Engineer: The target is RNA polymerase subunit sigma-70 from Micrococcales, possibly just one domain of it.

Its sequence is: MEPLDAGGGSGTASDLLLARRAALRDRDAFTQLVDRHGPALYRYVLRMVHDPEVAADCLQDTLVAAWTGFAEFRGESTPRTWLFGIATRQAYRHRSRVALQPGPLPDDLVETATHRPDQDAVDSALVEALDIALLGLPPLQRSCWLLREIEGLHYAEIALILGTSHDAVRGLLHRARSTLAETMEGWR

The starting minibinder, 92 residues long, is: SISEIKFQIEVFIKLQMRNLVEYFKAKSGGKLSESDMLRILSIILRQLKRRKGVEIDEELQKHILEVLKEEGRKYGIPDSLVEEAFKRVFGQ

Predicted structure:
Amino acid sequence: MEPLDAGGGSGTASDLLLARRAALRDRDAFTQLVDRHGPALYRYVLRMVHDPEVAADCLQDTLVAAWTGFAEFRGESTPRTWLFGIATRQAYRHRSRVALQPGPLPDDLVETATHRPDQDAVDSALVEALDIALLGLPPLQRSCWLLREIEGLHYAEIALILGTSHDAVRGLLHRARSTLAETMEGWR
Amino acid sequence: SISEIKFQIEVFIKLQMRNLVEYFKAKSGGKLSESDMLRILSIILRQLKRRKGVEIDEELQKHILEVLKEEGRKYGIPDSLVEEAFKRVFGQ
Repeated sequence: MEPLDAGGGSGTASDLLLARRAALRDRDAFTQLVDRHGPALYRYVLRMVHDPEVAADCLQDTLVAAWTGFAEFRGESTPRTWLFGIATRQAYRHRSRVALQPGPLPDDLVETATHRPDQDAVDSALVEALDIALLGLPPLQRSCWLLREIEGLHYAEIALILGTSHDAVRGLLHRARSTLAETMEGWR
Repeated sequence: SISEIKFQIEVFIKLQMRNLVEYFKAKSGGKLSESDMLRILSIILRQLKRRKGVEIDEELQKHILEVLKEEGRKYGIPDSLVEEAFKRVFGQ
């Protein structure tokens, strides 16, 4: 087994050190990893399921699985990539609930967002349009695009998360980029 | 164990409060209405109530309420709104 990277942490402690401590049931180390990566994990699952309550369910299950599963973390990936792997699997599990009703989102959550005071800026309108376009992508394409373009994971890391090949990831990204470019152009 | 369950609940509340506050603030131009606060609290509480493999007895309810108040204060959420949301979900 390759040694965990001791290197170069900014902030307080490296992710690898924190993951090793969490594997030994160190609650403070786990809390620090969650503080560091939790917001990005939530935003990712939110864009996968497009429902803040379902996304919160995904994150809860991700944290439970991560806490119980850190003893099995072997360092084949960074702790961040490993956490996104868990979050991806949870998003697929919970997305099947939403996908069975591809129609309108839950009225309470959607209506609340639309009743907020109008938020100026082209950026807000573009973000909303992107979120809608992402709903039109098959789950694997959506995962690939988000993990690559938003979270910055390399193709090999995404392949590991999705249980597929580097070439498959390249194909998924190509199709996702083409679909999003076409959808966003038509939206204008 | 109860100690481990309490720990997981604390981490969950802390993270979800932060995430949901950020989400609803982004939708409302940087401010939280009382309606937003109640919605955030209700989402968190319903998720804890639905948590698989954990019975939420009176002791755990007290712990949840205490943690939720503590975390809510960091974002300006009054204790009274936490108590209201708690009552709605747990039927107190």

Where do they meet?

Analyst: On a mostly helical site. It includes the target's nonpolar and aromatic F30, V34, P39, Y42, L59 and W67, along with charged residues such as R27, D35, R43, E53 and D57. The binder engages it mainly through its first two helices. Every structure and outcome here is computed rather than measured.

Engineer: The first candidate has N to M at position 19, in helix 1, where the asparagine rests against the target's Y42. Would that make a poorer binder?

Analyst: No, a far better one by prediction, and it becomes the current lead. M19 lies against the target's P39 and R43 as well as Y42, although binder L15 loses target L63 and binder R18 loses P39. A longer, flexible, nonpolar side chain probably covers these rings and the arginine's carbon stem better than a short amide does.

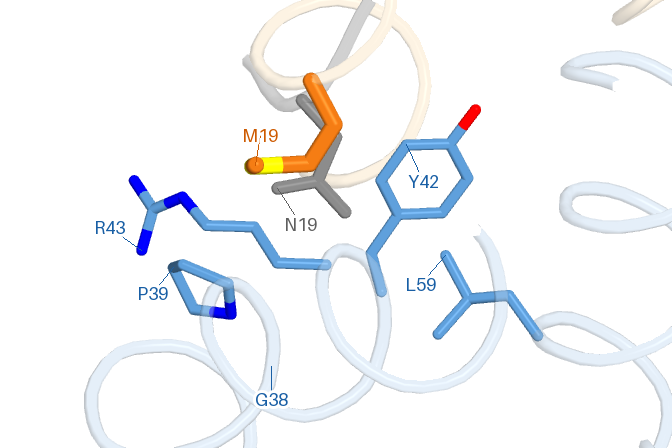
N to M at position 19, with the old side chain gray, the new one orange, and target residues including P39, Y42 and R43 blue. Here and below, any dashes link polar atoms that lie close in one sampled model; only those that persist from model to model count as bonds in the text.

Engineer: Binder F7, in helix 1, nestles against the target's R27, F30 and W67. Estimate whether F to I at position 7 improves, impairs or maintains the current lead's binding.

Analyst: It likely impairs it severely. I7 keeps R27 but loses F30 and W67. Isoleucine is hydrophobic too, so the missing ingredient is probably the reach and flat face of a ring among aromatic neighbours.

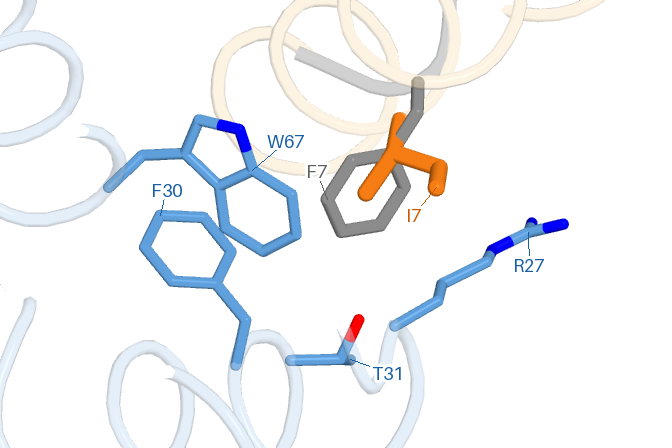
F to I at position 7, with the target's R27, F30, T31 and W67.

Engineer: Early in helix 1, E4 forms salt bridges with the target's R25 and R27, and both touches and hydrogen-bonds to W67. Tighter or looser binding after E to N at position 4?

Analyst: Neither, really, in the prediction, so the current lead stays. N4 retains only the packing against W67. The salt bridges seem dispensable, perhaps because water competes well for charged groups.

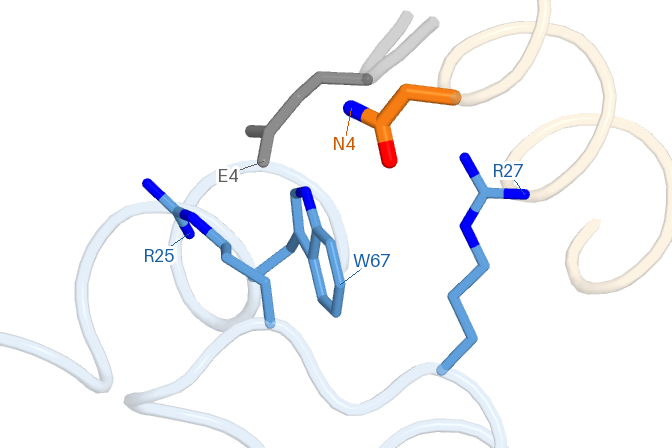
E to N at position 4, beside the target's R25, R27 and W67.

Engineer: Back to the ring that meets the target's R27, F30 and W67. Tell me whether F to L at position 7 improves affinity.

Analyst: No, predicted affinity drops sharply. L7 reaches R27 and W67 but misses F30, and binder S3 loses its hydrogen bond to R27. Leucine and isoleucine both give up F30, which suggests that an aliphatic side chain cannot fill this space as phenylalanine does.

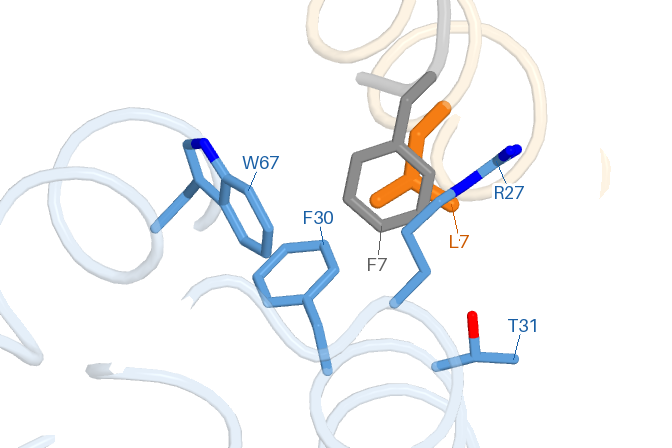
F to L at position 7, among the target's R27, F30, T31 and W67.

Engineer: Does E to Q at position 4, replacing the glutamate that engages the target's R25, R27 and W67, make the binder stickier?

Analyst: No, it is predicted to be less sticky. Q4 only grazes R27 and W67. Asparagine also removes the charge and is tolerated, so the difference may lie in keeping firm contact with W67.

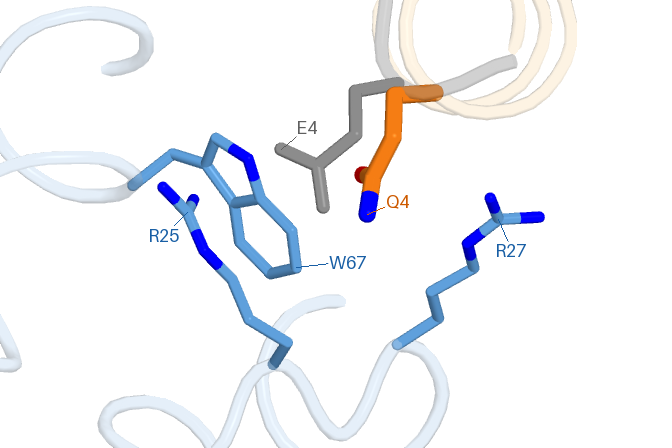
E to Q at position 4, with the target's R25, R27 and W67.

Engineer: R51, in a binder loop, leans on the target's Q60. Is the binder improved by R to Q at position 51?

Analyst: It appears not; modelled binding is about the same, and the mutation is not carried forward. Q51 hydrogen-bonds to Q60. A neutral amide apparently serves as well as arginine if it still reaches that partner.

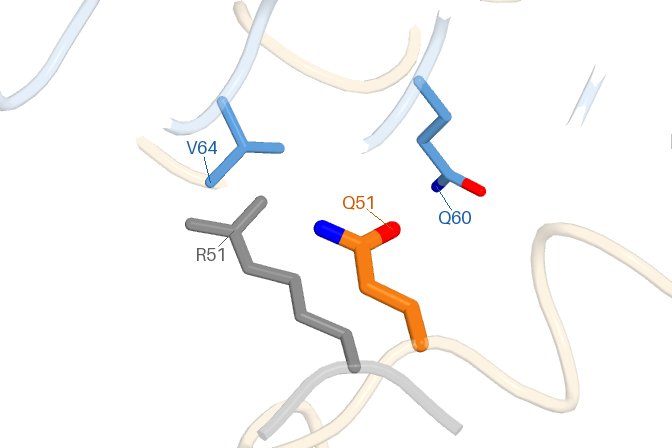
R to Q at position 51, near the target's Q60 and V64.

Engineer: Suppose M to W at position 19 replaces the methionine lying across the target's P39, Y42 and R43. Would the binder be poorer?

Analyst: Yes, far poorer by prediction. W19 keeps P39 and Y42, leaves R43, and meets the target's G38 and L59. Binder L15 trades target G38 and P39 for L63, binder V11 loses target V34, and binder R18 gains a hydrogen bond to the backbone of target D35. The bulky indole seems to crowd its neighbours out of position.

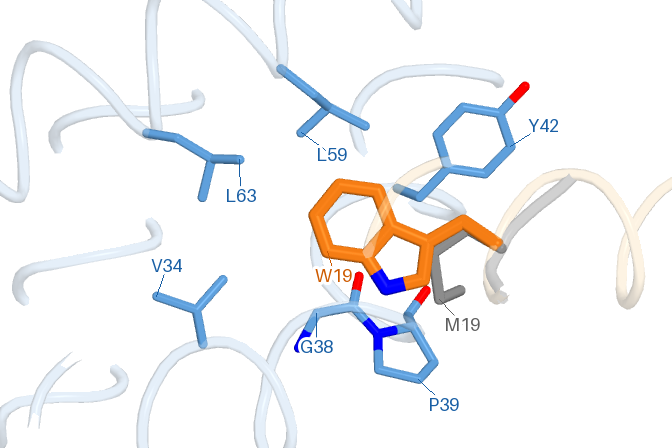
M to W at position 19, with the old binder laid onto the new pose, near the target's G38, P39, Y42 and L59.

Engineer: E22, in helix 1, makes a salt bridge with the target's R43. What is your estimate for E to K at position 22?

Analyst: It likely impairs binding. K22 finds no lasting partner on the target. Reversing the charge removes an attraction and probably adds repulsion from R43.

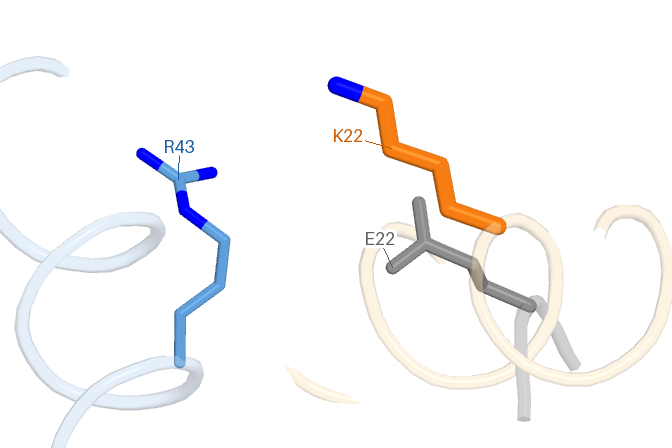
E to K at position 22, with the target's R43.

Engineer: L20, also in helix 1, only brushes the target's Y42 and P52. Tighter or looser after L to K at position 20?

Analyst: Neither is expected, so the current lead keeps leucine. K20 hydrogen-bonds to Y42. Binder Q8 gains packing and a hydrogen bond to the backbone at target V64, and binder V11 reaches target F30. However, binder Q16 loses target A56, and binder Y23 loses target L46 and P52. The gains and losses plausibly cancel.

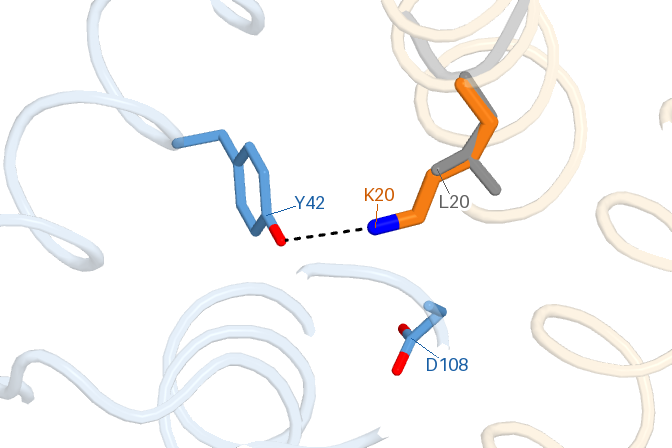
L to K at position 20, with the old binder laid onto the new pose, beside the target's Y42 and D108.

Engineer: Tell me whether affinity improves with M to P at position 19, where the methionine contacts the target's P39, Y42 and R43.

Analyst: No, computed affinity falls steeply. The binder cannot be placed reliably on the target, so there are no new contacts to interpret. Proline lacks the backbone hydrogen that a helix uses for bonding, and probably distorts helix 1 as well as removing methionine's packing.

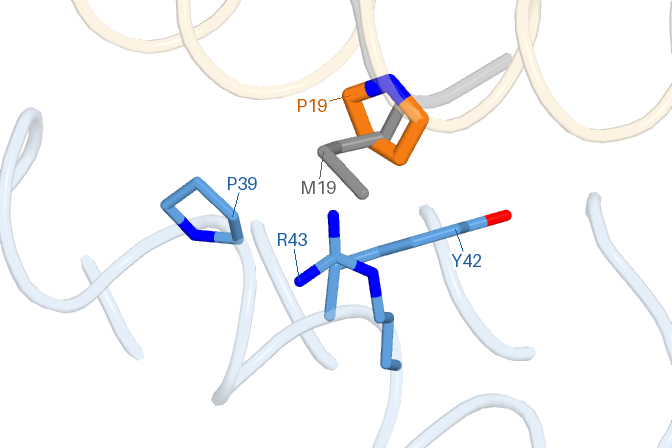
M to P at position 19, with the variant laid onto the earlier design's pose, near the target's P39, Y42 and R43.

Engineer: Does R to N at position 51, the loop residue resting on the target's Q60, make the binder stickier?

Analyst: No, much less sticky in the prediction. N51 makes no stable contact with the target. It is one carbon shorter than the tolerated glutamine, so reach looks more important here than charge.

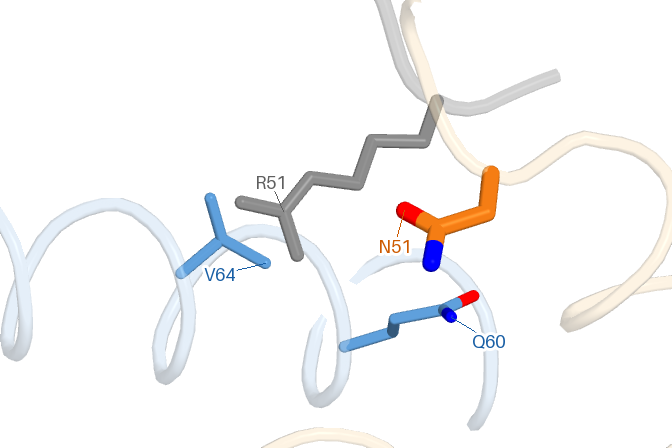
R to N at position 51, with the target's Q60 and V64.

Engineer: Q8, in helix 1, lies against the target's W67. Is the binder improved by Q to G at position 8?

Analyst: It appears not; predicted binding worsens. Without a side chain, G8 has no steady hold on the target. Glycine also makes the backbone more flexible, which may weaken the helix.

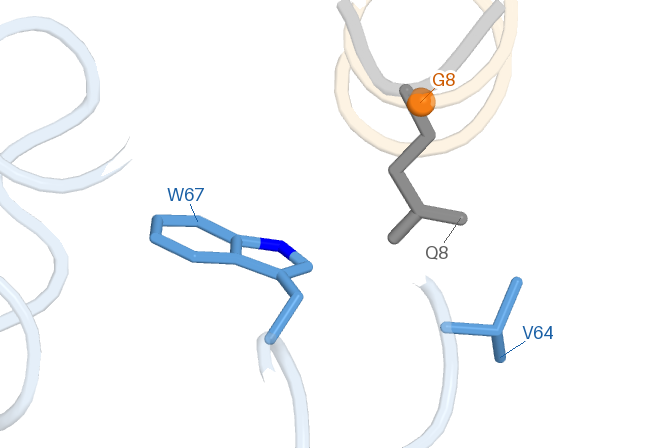
Q to G at position 8, beside the target's V64 and W67.

Engineer: R18, in helix 1, sits close to another positive charge, the target's R43. Suppose the candidate has R to Y at position 18. Would it be poorer?

Analyst: Yes, it is predicted to be poorer. Y18 removes the like-charge pairing and settles against the target's P39, both seemingly helpful, so the contacts don't explain this result.

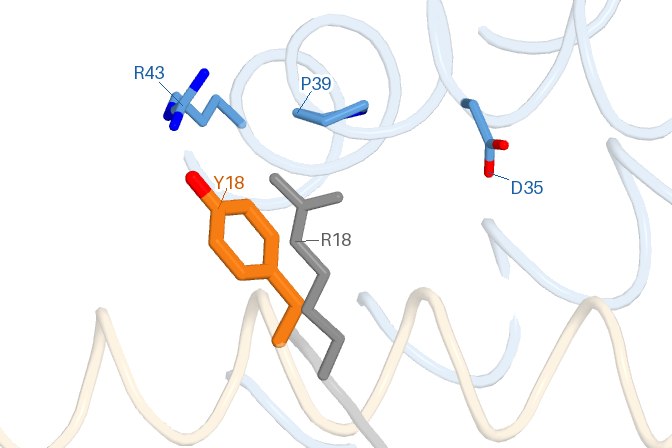
R to Y at position 18, with the target's D35, P39 and R43.

Engineer: In helix 1, L15 fits against the target's V34, G38, P39 and L59. Estimate whether L to I at position 15 improves, impairs or maintains binding.

Analyst: It likely impairs it. I15 has the same partners, while binder K27 gains contact with target T112 and binder Q47 hydrogen-bonds to the backbone of target E53. Nothing there accounts for the decline. Isoleucine branches next to the backbone, which may suit this helical position less well.

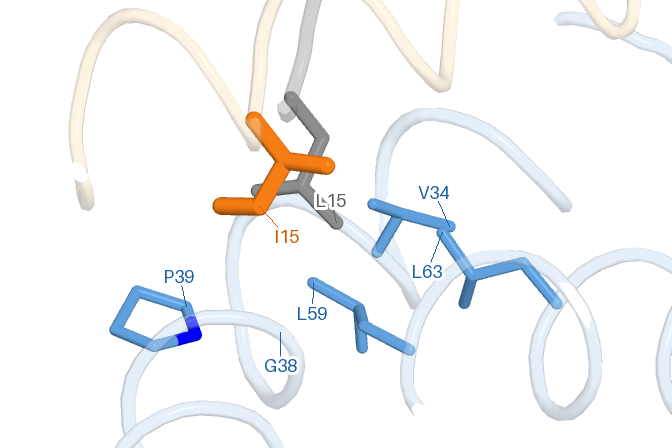
L to I at position 15, among the target's V34, G38, P39 and L59.

Engineer: In helix 2, I43 touches the target's E53. Tighter or looser after I to V at position 43?

Analyst: Much looser, as modelled. V43 still touches E53, and binder Q47 gains a hydrogen bond to target Q60, but binder R50 loses its salt bridge to E53. Isoleucine's extra carbon may help hold that glutamate where R50 can pair with it.

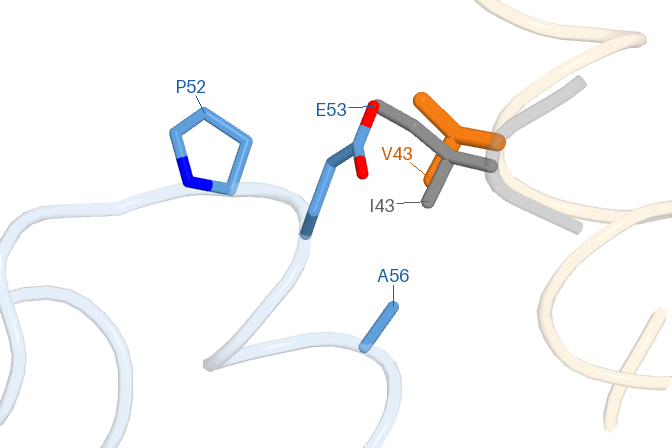
I to V at position 43, near the target's P52, E53 and A56.

Engineer: Returning to the leucine against the target's V34, G38, P39 and L59, tell me whether L to F at position 15 improves affinity.

Analyst: No, a large drop is expected. F15 keeps those partners and adds the target's Y42, but touching more need not mean fitting better. Together with the isoleucine result, this suggests a space matched to leucine's size and shape.

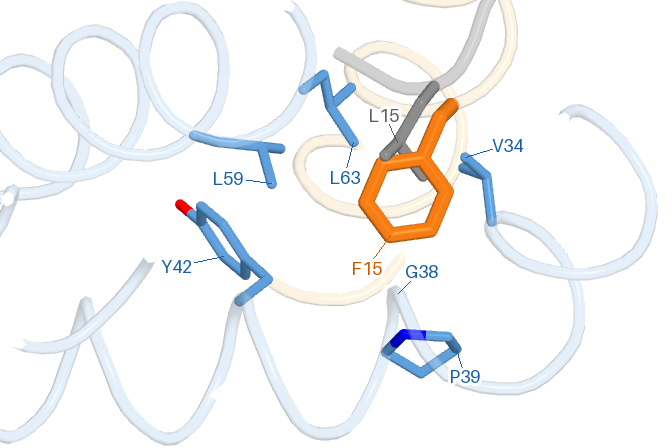
L to F at position 15, with the target's V34, G38, P39, Y42 and L59.

Engineer: S3, near the start of helix 1, hydrogen-bonds to the target's R27. Does S to Y at position 3 make the binder stickier?

Analyst: No, about equally sticky by prediction, and serine stays. Y3 merely skims R27, so the hydrogen bond probably contributes little by itself.

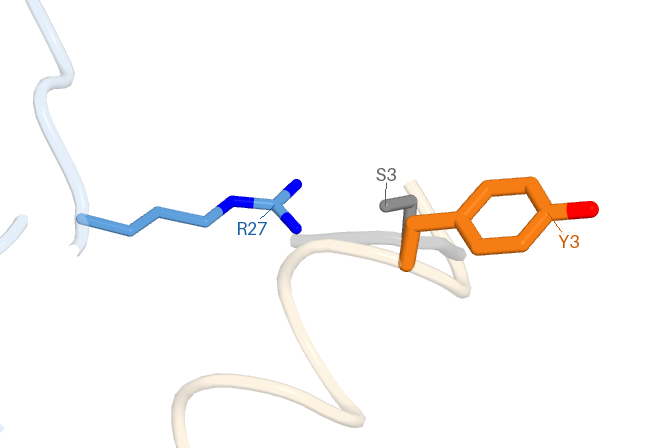
S to Y at position 3, beside the target's R27.

Engineer: Q47, in helix 2, sits against the target's A56, D57 and Q60. It hydrogen-bonds to the side chain and backbone of D57, and through its own backbone to Q60. Is the binder improved by Q to V at position 47?

Analyst: It appears so; predicted binding is better, and this candidate becomes the current lead. V47 gives up the hydrogen bonds to D57 but keeps the packing and the backbone bond to Q60. Binder F12 also gains contact with the target's L59 and L63. A compact nonpolar side chain may let the surfaces settle together, with less cost for shedding water.

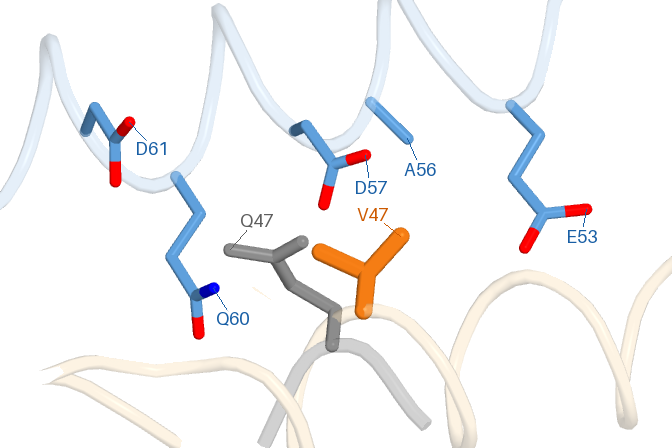
Q to V at position 47, with target residues including A56, D57 and Q60.

Engineer: Which candidate ranks highest overall?

Analyst: The one combining N to M at position 19 with Q to V at position 47. It is predicted to bind far better than the start, and its interface is modelled with confidence.

Its sequence is: SISEIKFQIEVFIKLQMRMLVEYFKAKSGGKLSESDMLRILSIILRVLKRRKGVEIDEELQKHILEVLKEEGRKYGIPDSLVEEAFKRVFGQ

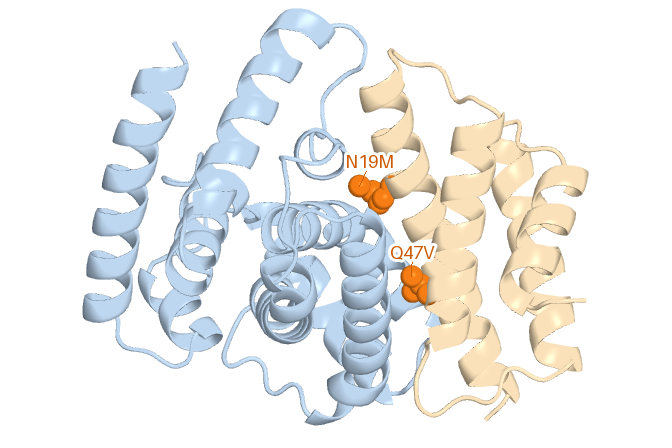
The whole final complex, with the target pale blue, the binder pale orange, and the side chains that differ from the start as orange spheres.

Engineer: What does this target want from a binder?

Analyst: The predictions favor well-fitted nonpolar side chains along binder helix 1: an aromatic ring at 7 for the target's F30 and W67, leucine at 15 for its G38, P39 and L59, and flexible methionine at 19 for its P39, Y42 and R43. On helix 2, they favor isoleucine at 43 and compact valine at 47.

Around those, they favor a negative charge at binder position 22 facing target R43, arginine over tyrosine at 18, and enough length at 51 to reach target Q60. Binder positions 4 and 8 seem to need contact with target W67. Binder K14 pairs with target D35, and binder R46 and R50 with target E53, though no mutation tests them directly. Binder positions 3 and 20 look more forgiving.

The predictions argue against large rings at binder positions 15 and 19, aliphatic replacements at 7, isoleucine at 15, trimming 43 to valine, a positive charge at 22, and proline or glycine on the binding face of helix 1.